# Mutating a nanobody against an Alicyclobacillus helix-turn-helix protein

Target, a helix-turn-helix domain-containing protein from Alicyclobacillus: MKQPKLRQLTHRAQNGDQDAIVQIIQRLMPLIKKYSHHNEDDEVELMLWVTQAVRRYKPNTTWGRDELRRWQERSR

Starting nanobody (VHH): QVQLVESGGGLVQPGGRLRLSCAASGFRTIAGSMQWYRQSPGTERELVAAIEVLLGTTDYGDSVKGRFTISRDNAKTTVYLEMNSLKPEDTATYYCSAEYRSRLYWGRGTQVTVSS

Computed backbone of the complex, before any changes:
């Protein structure tokens, strides 16, 4: 059985499918562990980042402009 | 500690091609997202391309869609901007940025000039 692509899972998660968020984290866990160097606090930080990124992702939309505005407002 | 260094800018003819690189260092883990922005004299800085580093999702400014591609290397410490079908309107200073631990970091920029 072929697993769903991350793009498909991201779309499902944005539509309220909480199981899709879990599957995204599971798919990315090897990378998360690699870049956290197996530090548990850094793992949690990266998992939270991914969860937030999934919620922000808007393909072919205003994502980039929204992201810049968000940072400008946060820095003020 | 965090440093972003752009390279690859230059002078090119309309219709030409360039590849920009942004090398990142100083992260304990990895940047959450990385972006390319550009600014021409007398204008505001505008988003060109962005990538969520772990998810791999990308976004582009409307004026560059279909012509520019953002990507990253296997180690996810270098981000590229492949620029094709360049126009005089693409002339600008191109800046790399990275979001890391709730802060946004900027490089010094690299100049791209598209002129006949």
């Amino acid at each position: 059985m072929k697993q769903p692509k991350l793009r498909q899972l991201t779309h499902r998660a944005q539509n309220g499918d909480q199981d899709a968020i879990v599957q995204i984290i599971q798919r990315l866990m090897p990378l998360i562990k690699k870049y956290s160097h197996h530090n548990e606090d850094d793992e949690v930080e990266l998992m939270l980042w991914v969860t937030q990124a999934v919620r922000r992702y808007k393909p072919n939309t205003t994502w980039g402009r929204d992201e810049l505005r968000r940072w400008q407002e946060r820095s003020r | 500690q965090v440093q972003l260094v752009e390279s690859g800018g230059g002078l090119v003819q309309p219709g030409g091609r360039l590849r920009l690189s942004c090398a990142a260092s100083g992260f304990r883990t990895i940047a959450g997202s990385m972006q390319w922005y550009r600014q021409s004299p007398g204008t505001e800085r505008e988003l060109v391309a962005a990538i969520e580093v772990l998810l791999g999702t990308t976004d582009y400014g409307d004026s560059v869609k279909g012509r520019f591609t953002i990507s990253r290397d296997n180690a996810k410490t270098t981000v590229y901007l492949e620029m094709n079908s360049l126009k005089p309107e693409d002339t600008a200073t191109y800046y790399c940025s990275a979001e890391y631990r709730s802060r946004l970091y900027w490089g010094r920029g690299t100049q791209v000039t598209v002129s006949s």

The site is mostly helical. It offers hydrophobic side chains such as L31, L46 and V50, aromatics such as Y35, W49, W63 and W71, and charges such as D42, E45, R56 and R70. All three of the nanobody's binding loops, the CDRs, reach it, as does part of the framework.

All structures here are computed, and so is every verdict on whether a mutation helps or hurts binding; nothing is measured. Each round mutates one nanobody residue in the working design, the best so far. Numbering is sequential along each chain, not by an antibody scheme.

## Round 1: D59→Y

In CDR2, D59 lies against the target's W63 and hydrogen-bonds to the backbone of W63 and G64. Tyrosine comes out behind in the prediction. It still touches W63, but the hydrogen bonds disappear and the nanobody's E52 loses packing, which may account for the setback.

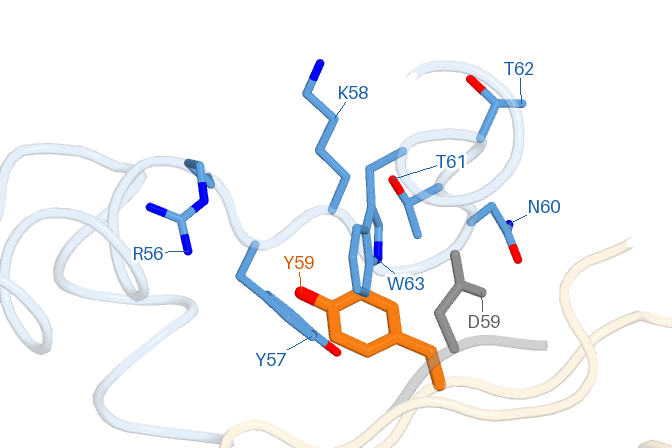
D59→Y near target T61, T62 and W63, with the old side chain gray, the new one orange and target residues blue. The close-ups each come from a single predicted structure, whose polar contacts are dashed; the text goes by what most predictions agree on, which may be fewer bonds.

## Round 2: D59→F

Phenylalanine now replaces the same hydrogen-bonding aspartate. Predicted binding is about unchanged, and D59 stays. The ring rests against target W63 and G64, so packing may offset the lost hydrogen bonds here, although the contacts do not settle why tyrosine fares worse.

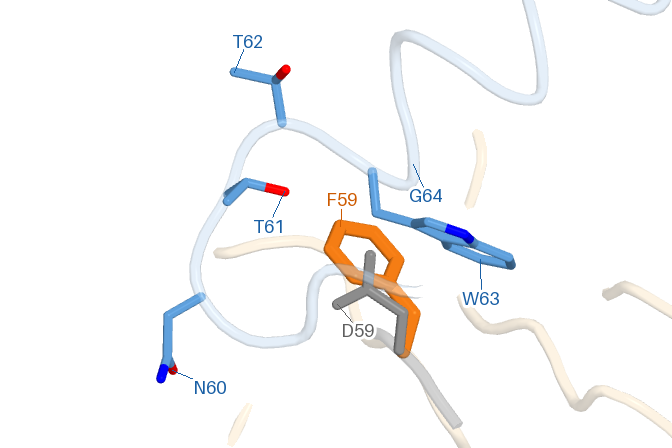
D59→F beside target W63 and G64.

## Round 3: E99→Q

E99 in CDR3 touches the target's W49 and W71, hydrogen-bonds to W71 and forms a salt bridge with R70, despite lying near the like-charged E67. Glutamine brings a predicted loss. Only the W49 contact survives. Attraction to R70 and the hold on W71 probably outweigh any repulsion from E67.

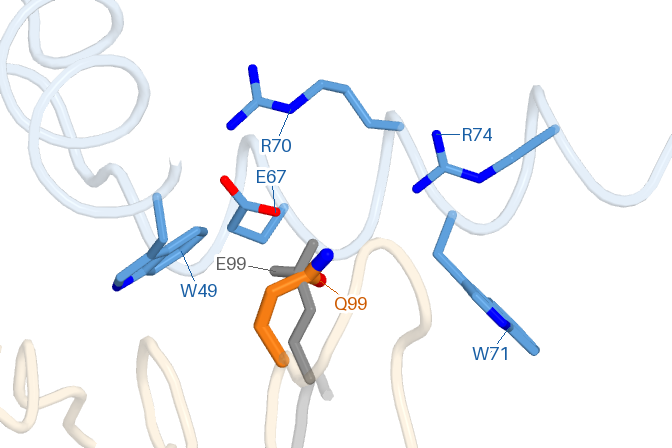
E99→Q among target W49, E67, R70 and W71.

## Round 4: S33→W

S33 in CDR1 only grazes the target's W49. Tryptophan is predicted to destabilize the complex severely. No reliable binding arrangement emerges, so its contacts cannot be interpreted, but there may simply be too little room for a double ring.

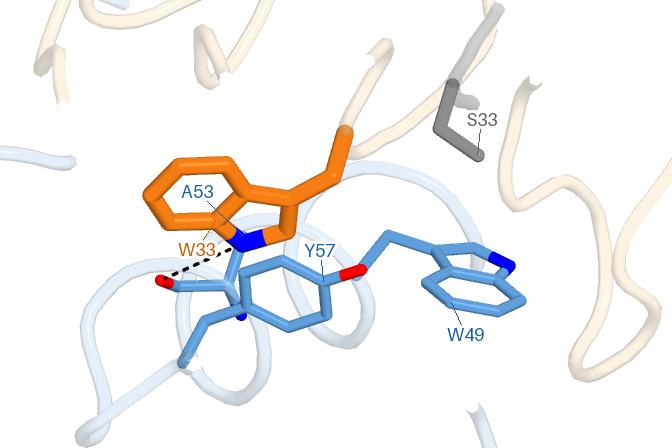
S33→W with target W49, A53 and Y57.

## Round 5: E52→R

In CDR2, E52 sits against target A53 and W63 and pairs with the charge of R56. Arginine falls behind in the prediction. It reaches target W49 and Y57 as well and hydrogen-bonds to the A53 backbone, but the salt bridge goes, as do hydrogen bonds from nanobody G32 and D59. The added contacts apparently cannot replace glutamate's polar fit.

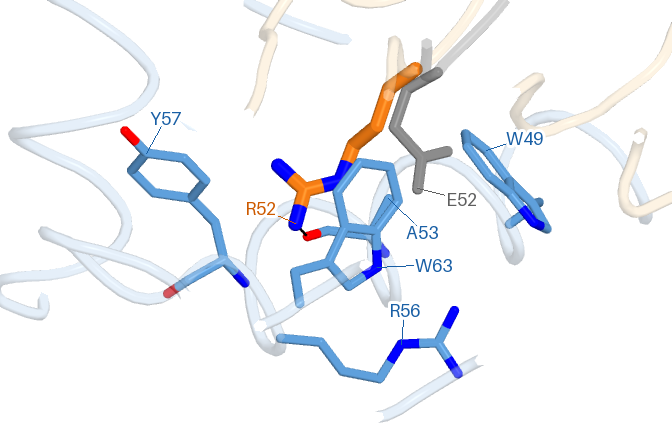
E52→R among target W49, A53, R56, Y57 and W63.

## Round 6: T57→I

The nanobody's T57, also in CDR2, leans on the target's Y57. With isoleucine the prediction is essentially level, so threonine stays. The tyrosine contact persists, while the salt bridge from nanobody E52 to target R56 drops out. Extra hydrophobicity seems to offer no net benefit here.

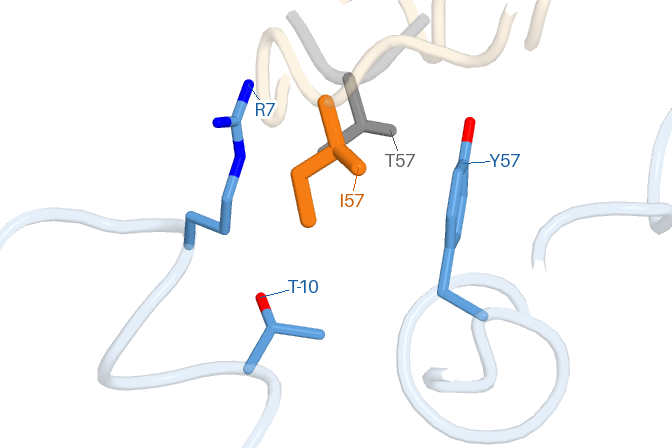
T57→I with target R7, T10 and Y57.

## Round 7: L54→F

L54 in CDR2 touches the target's L31 and V50. Phenylalanine yields a predicted gain and enters the working design. It keeps those partners and adds target I32, Y35, L46 and W49, suggesting that the ring fills a hydrophobic pocket that leucine leaves partly empty. The gain comes even though nanobody E52 loses its salt bridge and nanobody G32 its hydrogen bond.

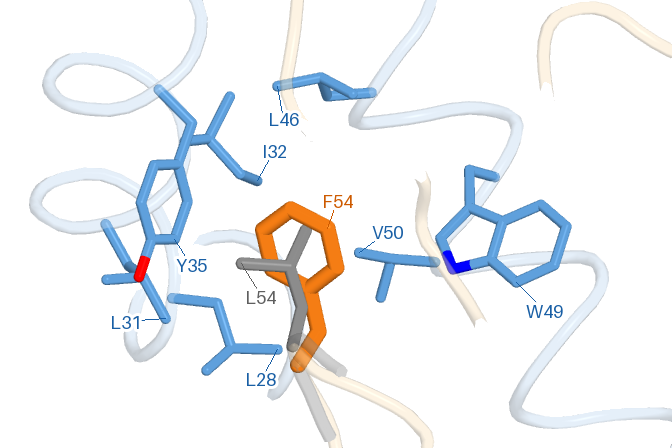
L54→F among target L31, I32, Y35, L46, W49 and V50.

## Round 8: E52→D

In the updated design, E52 hydrogen-bonds to target W49 and touches A53. Shortening it to aspartate is predicted to destabilize the complex. D52 hardly reaches either partner. Since the charge is unchanged, the length of the side chain seems to matter.

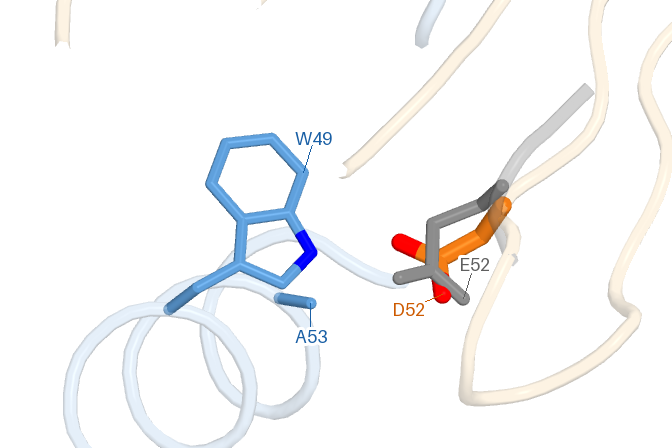
E52→D beside target W49 and A53.

## Round 9: G32→L

G32 in CDR1 now makes only glancing contact with the target's W49. Leucine produces a large predicted loss. It settles against W49, but nanobody S33 and E52 lose their interactions with that tryptophan. A side chain here probably crowds its neighbors or alters a loop shape that glycine permits.

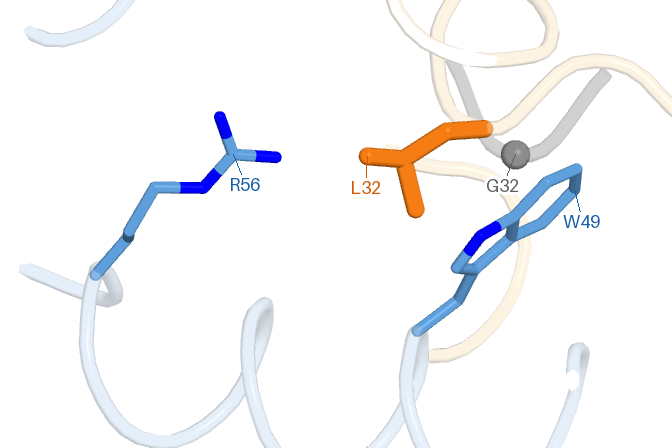
G32→L with target W49 and R56.

## Round 10: E52→L

E52, with its hydrogen bond to target W49 and its contact with A53, is changed to leucine. The variant trails the working design in the prediction. L52 lies against target Y57 and W63 instead. A hydrocarbon side chain cannot accept a hydrogen bond, and the new packing seems a poor substitute.

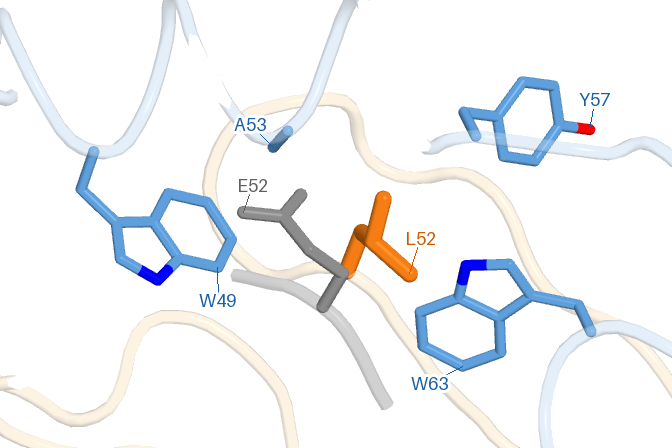
E52→L among target W49, A53, Y57 and W63.

## Round 11: T57→E

T57, still resting on the target's Y57, becomes glutamate. This comes out ahead in the prediction and is carried forward. E57 keeps the same partner and makes no salt bridge, so its own contacts do not explain the gain. Nearby adjustments may contribute: nanobody E52 now touches target Y57, and nanobody F54 reaches target L28.

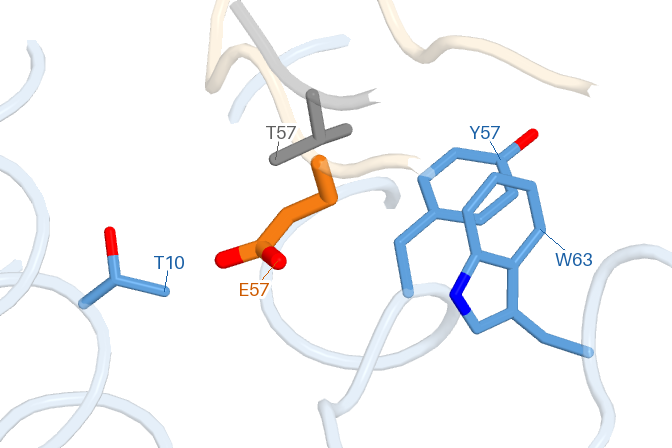
T57→E with target T10, Y57 and W63.

## Round 12: G32→P

Proline replaces G32, which just brushes the target's W49. The result is a predicted loss. P32 contacts W49, while nanobody E52 gives up its hydrogen bond to that residue and its packing with target A53 and Y57. As with leucine, filling this space appears to disturb E52, and proline also restricts the backbone.

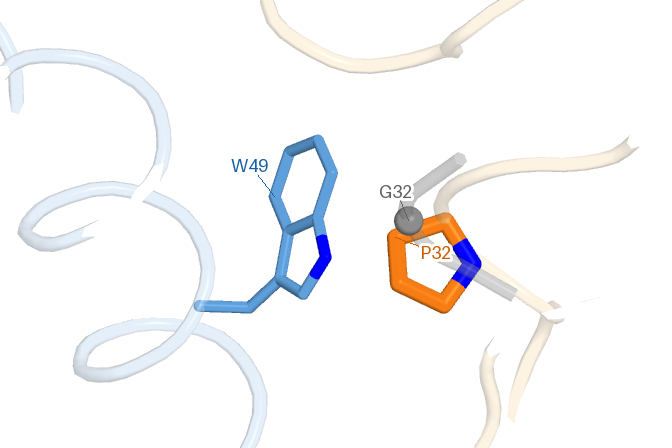
G32→P beside target W49.

## Round 13: F54→H

F54 occupies the pocket lined by target L28, L31, Y35, L46, W49 and V50. Histidine comes out far behind in the prediction, and the complex cannot be modelled with confidence. Its smaller, polar ring is presumably ill suited to these hydrophobic walls, so aromatic character alone seems insufficient.

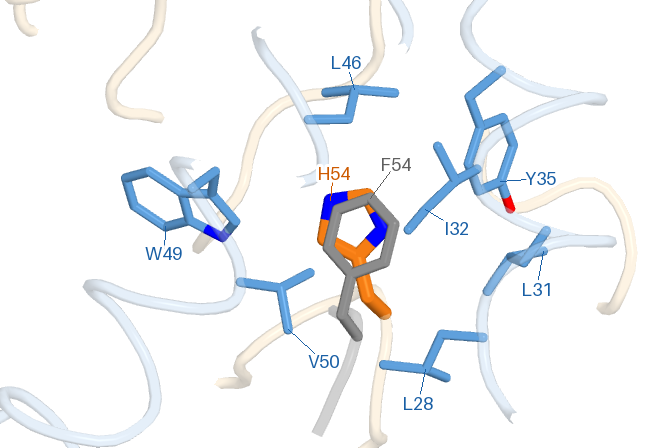
F54→H laid onto the earlier design's pose, among target L28, L31, Y35, L46, W49 and V50.

## Round 14: S102→D

S102 in CDR3 makes only faint contact with the target's W71 and R74. Aspartate is predicted to stabilize the complex and joins the working design. It forms a salt bridge with target R74 while the other contacts hold. The likely benefit is a new charge pair at a position that previously contributed little.

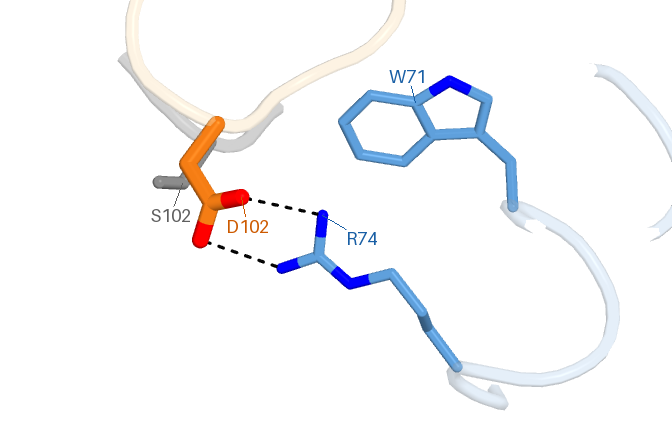
S102→D beside target W71 and R74.

## Round 15: G32→P

G32 still skims the target's W49, and proline is now tried with D102 present. The predicted loss is large. P32 again meets W49 and nanobody E52 again loses its hydrogen bond; framework Y37 also trades a hydrogen bond to the target's L68 backbone for one to G64. The same crowding probably applies, though the contacts do not clearly explain the greater penalty.

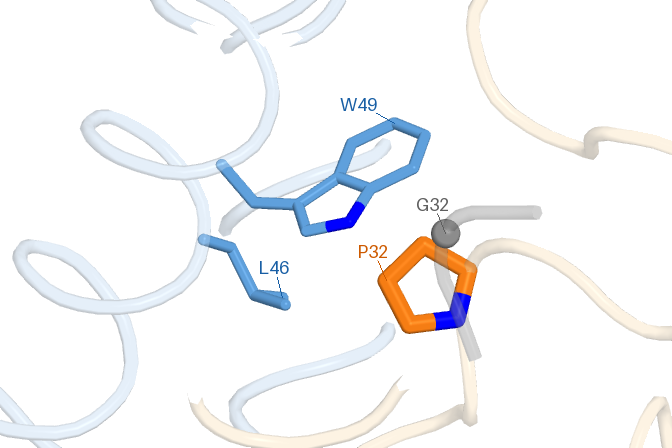
G32→P with target L46 and W49.

## Round 16: E52→F

E52 hydrogen-bonds to target W49 and touches A53 and Y57. Phenylalanine is predicted to destabilize the complex greatly. The ring lies against target Y57 and W63, without the W49 hydrogen bond or the A53 contact. Taken with arginine, aspartate and leucine, this suggests that the position needs both glutamate's reach and its acidic tip.

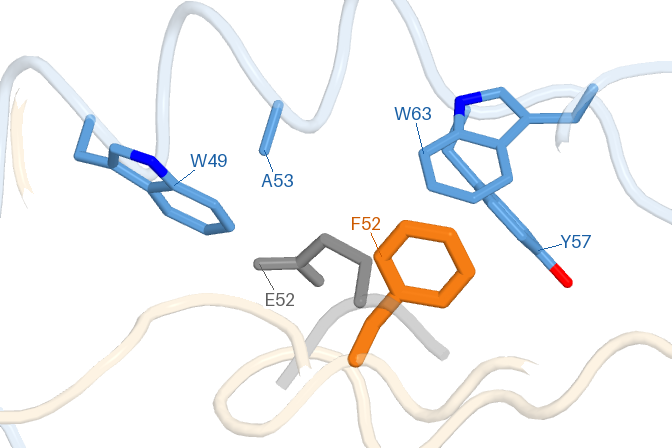
E52→F among target W49, A53, Y57 and W63.

## The resulting design

The best design carries L54→F, T57→E and S102→D. It has a confidently modelled interface and comes out far ahead of the starting nanobody in the prediction.

Its sequence: QVQLVESGGGLVQPGGRLRLSCAASGFRTIAGSMQWYRQSPGTERELVAAIEVFLGETDYGDSVKGRFTISRDNAKTTVYLEMNSLKPEDTATYYCSAEYRDRLYWGRGTQVTVSS

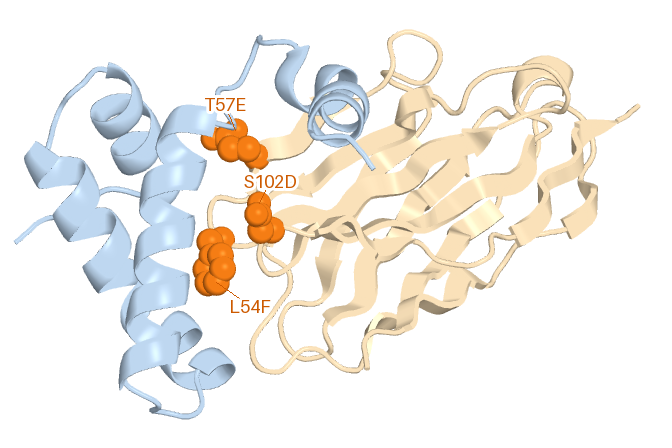
The whole final complex, with the target pale blue, the nanobody pale orange and the side chains that differ from the start as orange spheres.

## What this target wants from a binder

The predictions favor a large, nonpolar ring at nanobody position 54, in the pocket formed by target L31, I32, Y35, L46, W49 and V50. Beside it they favor glutamate at nanobody position 52, long enough to hydrogen-bond to target W49. Glutamate is also preferred at nanobody position 57, for less clear reasons.

Around this core, the modelled interface matches charges. Nanobody E99 pairs with target R56 and R70, D102 with target R74, and D59 with target R65, although phenylalanine is tolerated at 59 in the starting design. The target's acidic D42 and E45 are met by nanobody R28 and R101, whose importance is untested.

The predictions argue against a polar ring at nanobody position 54, removing the charge at 99, tyrosine at 59, and shorter, hydrophobic or positive replacements at 52. Above all, they favor keeping glycine at 32 and a small residue at 33, where added bulk near the target's W49 is predicted to cost binding.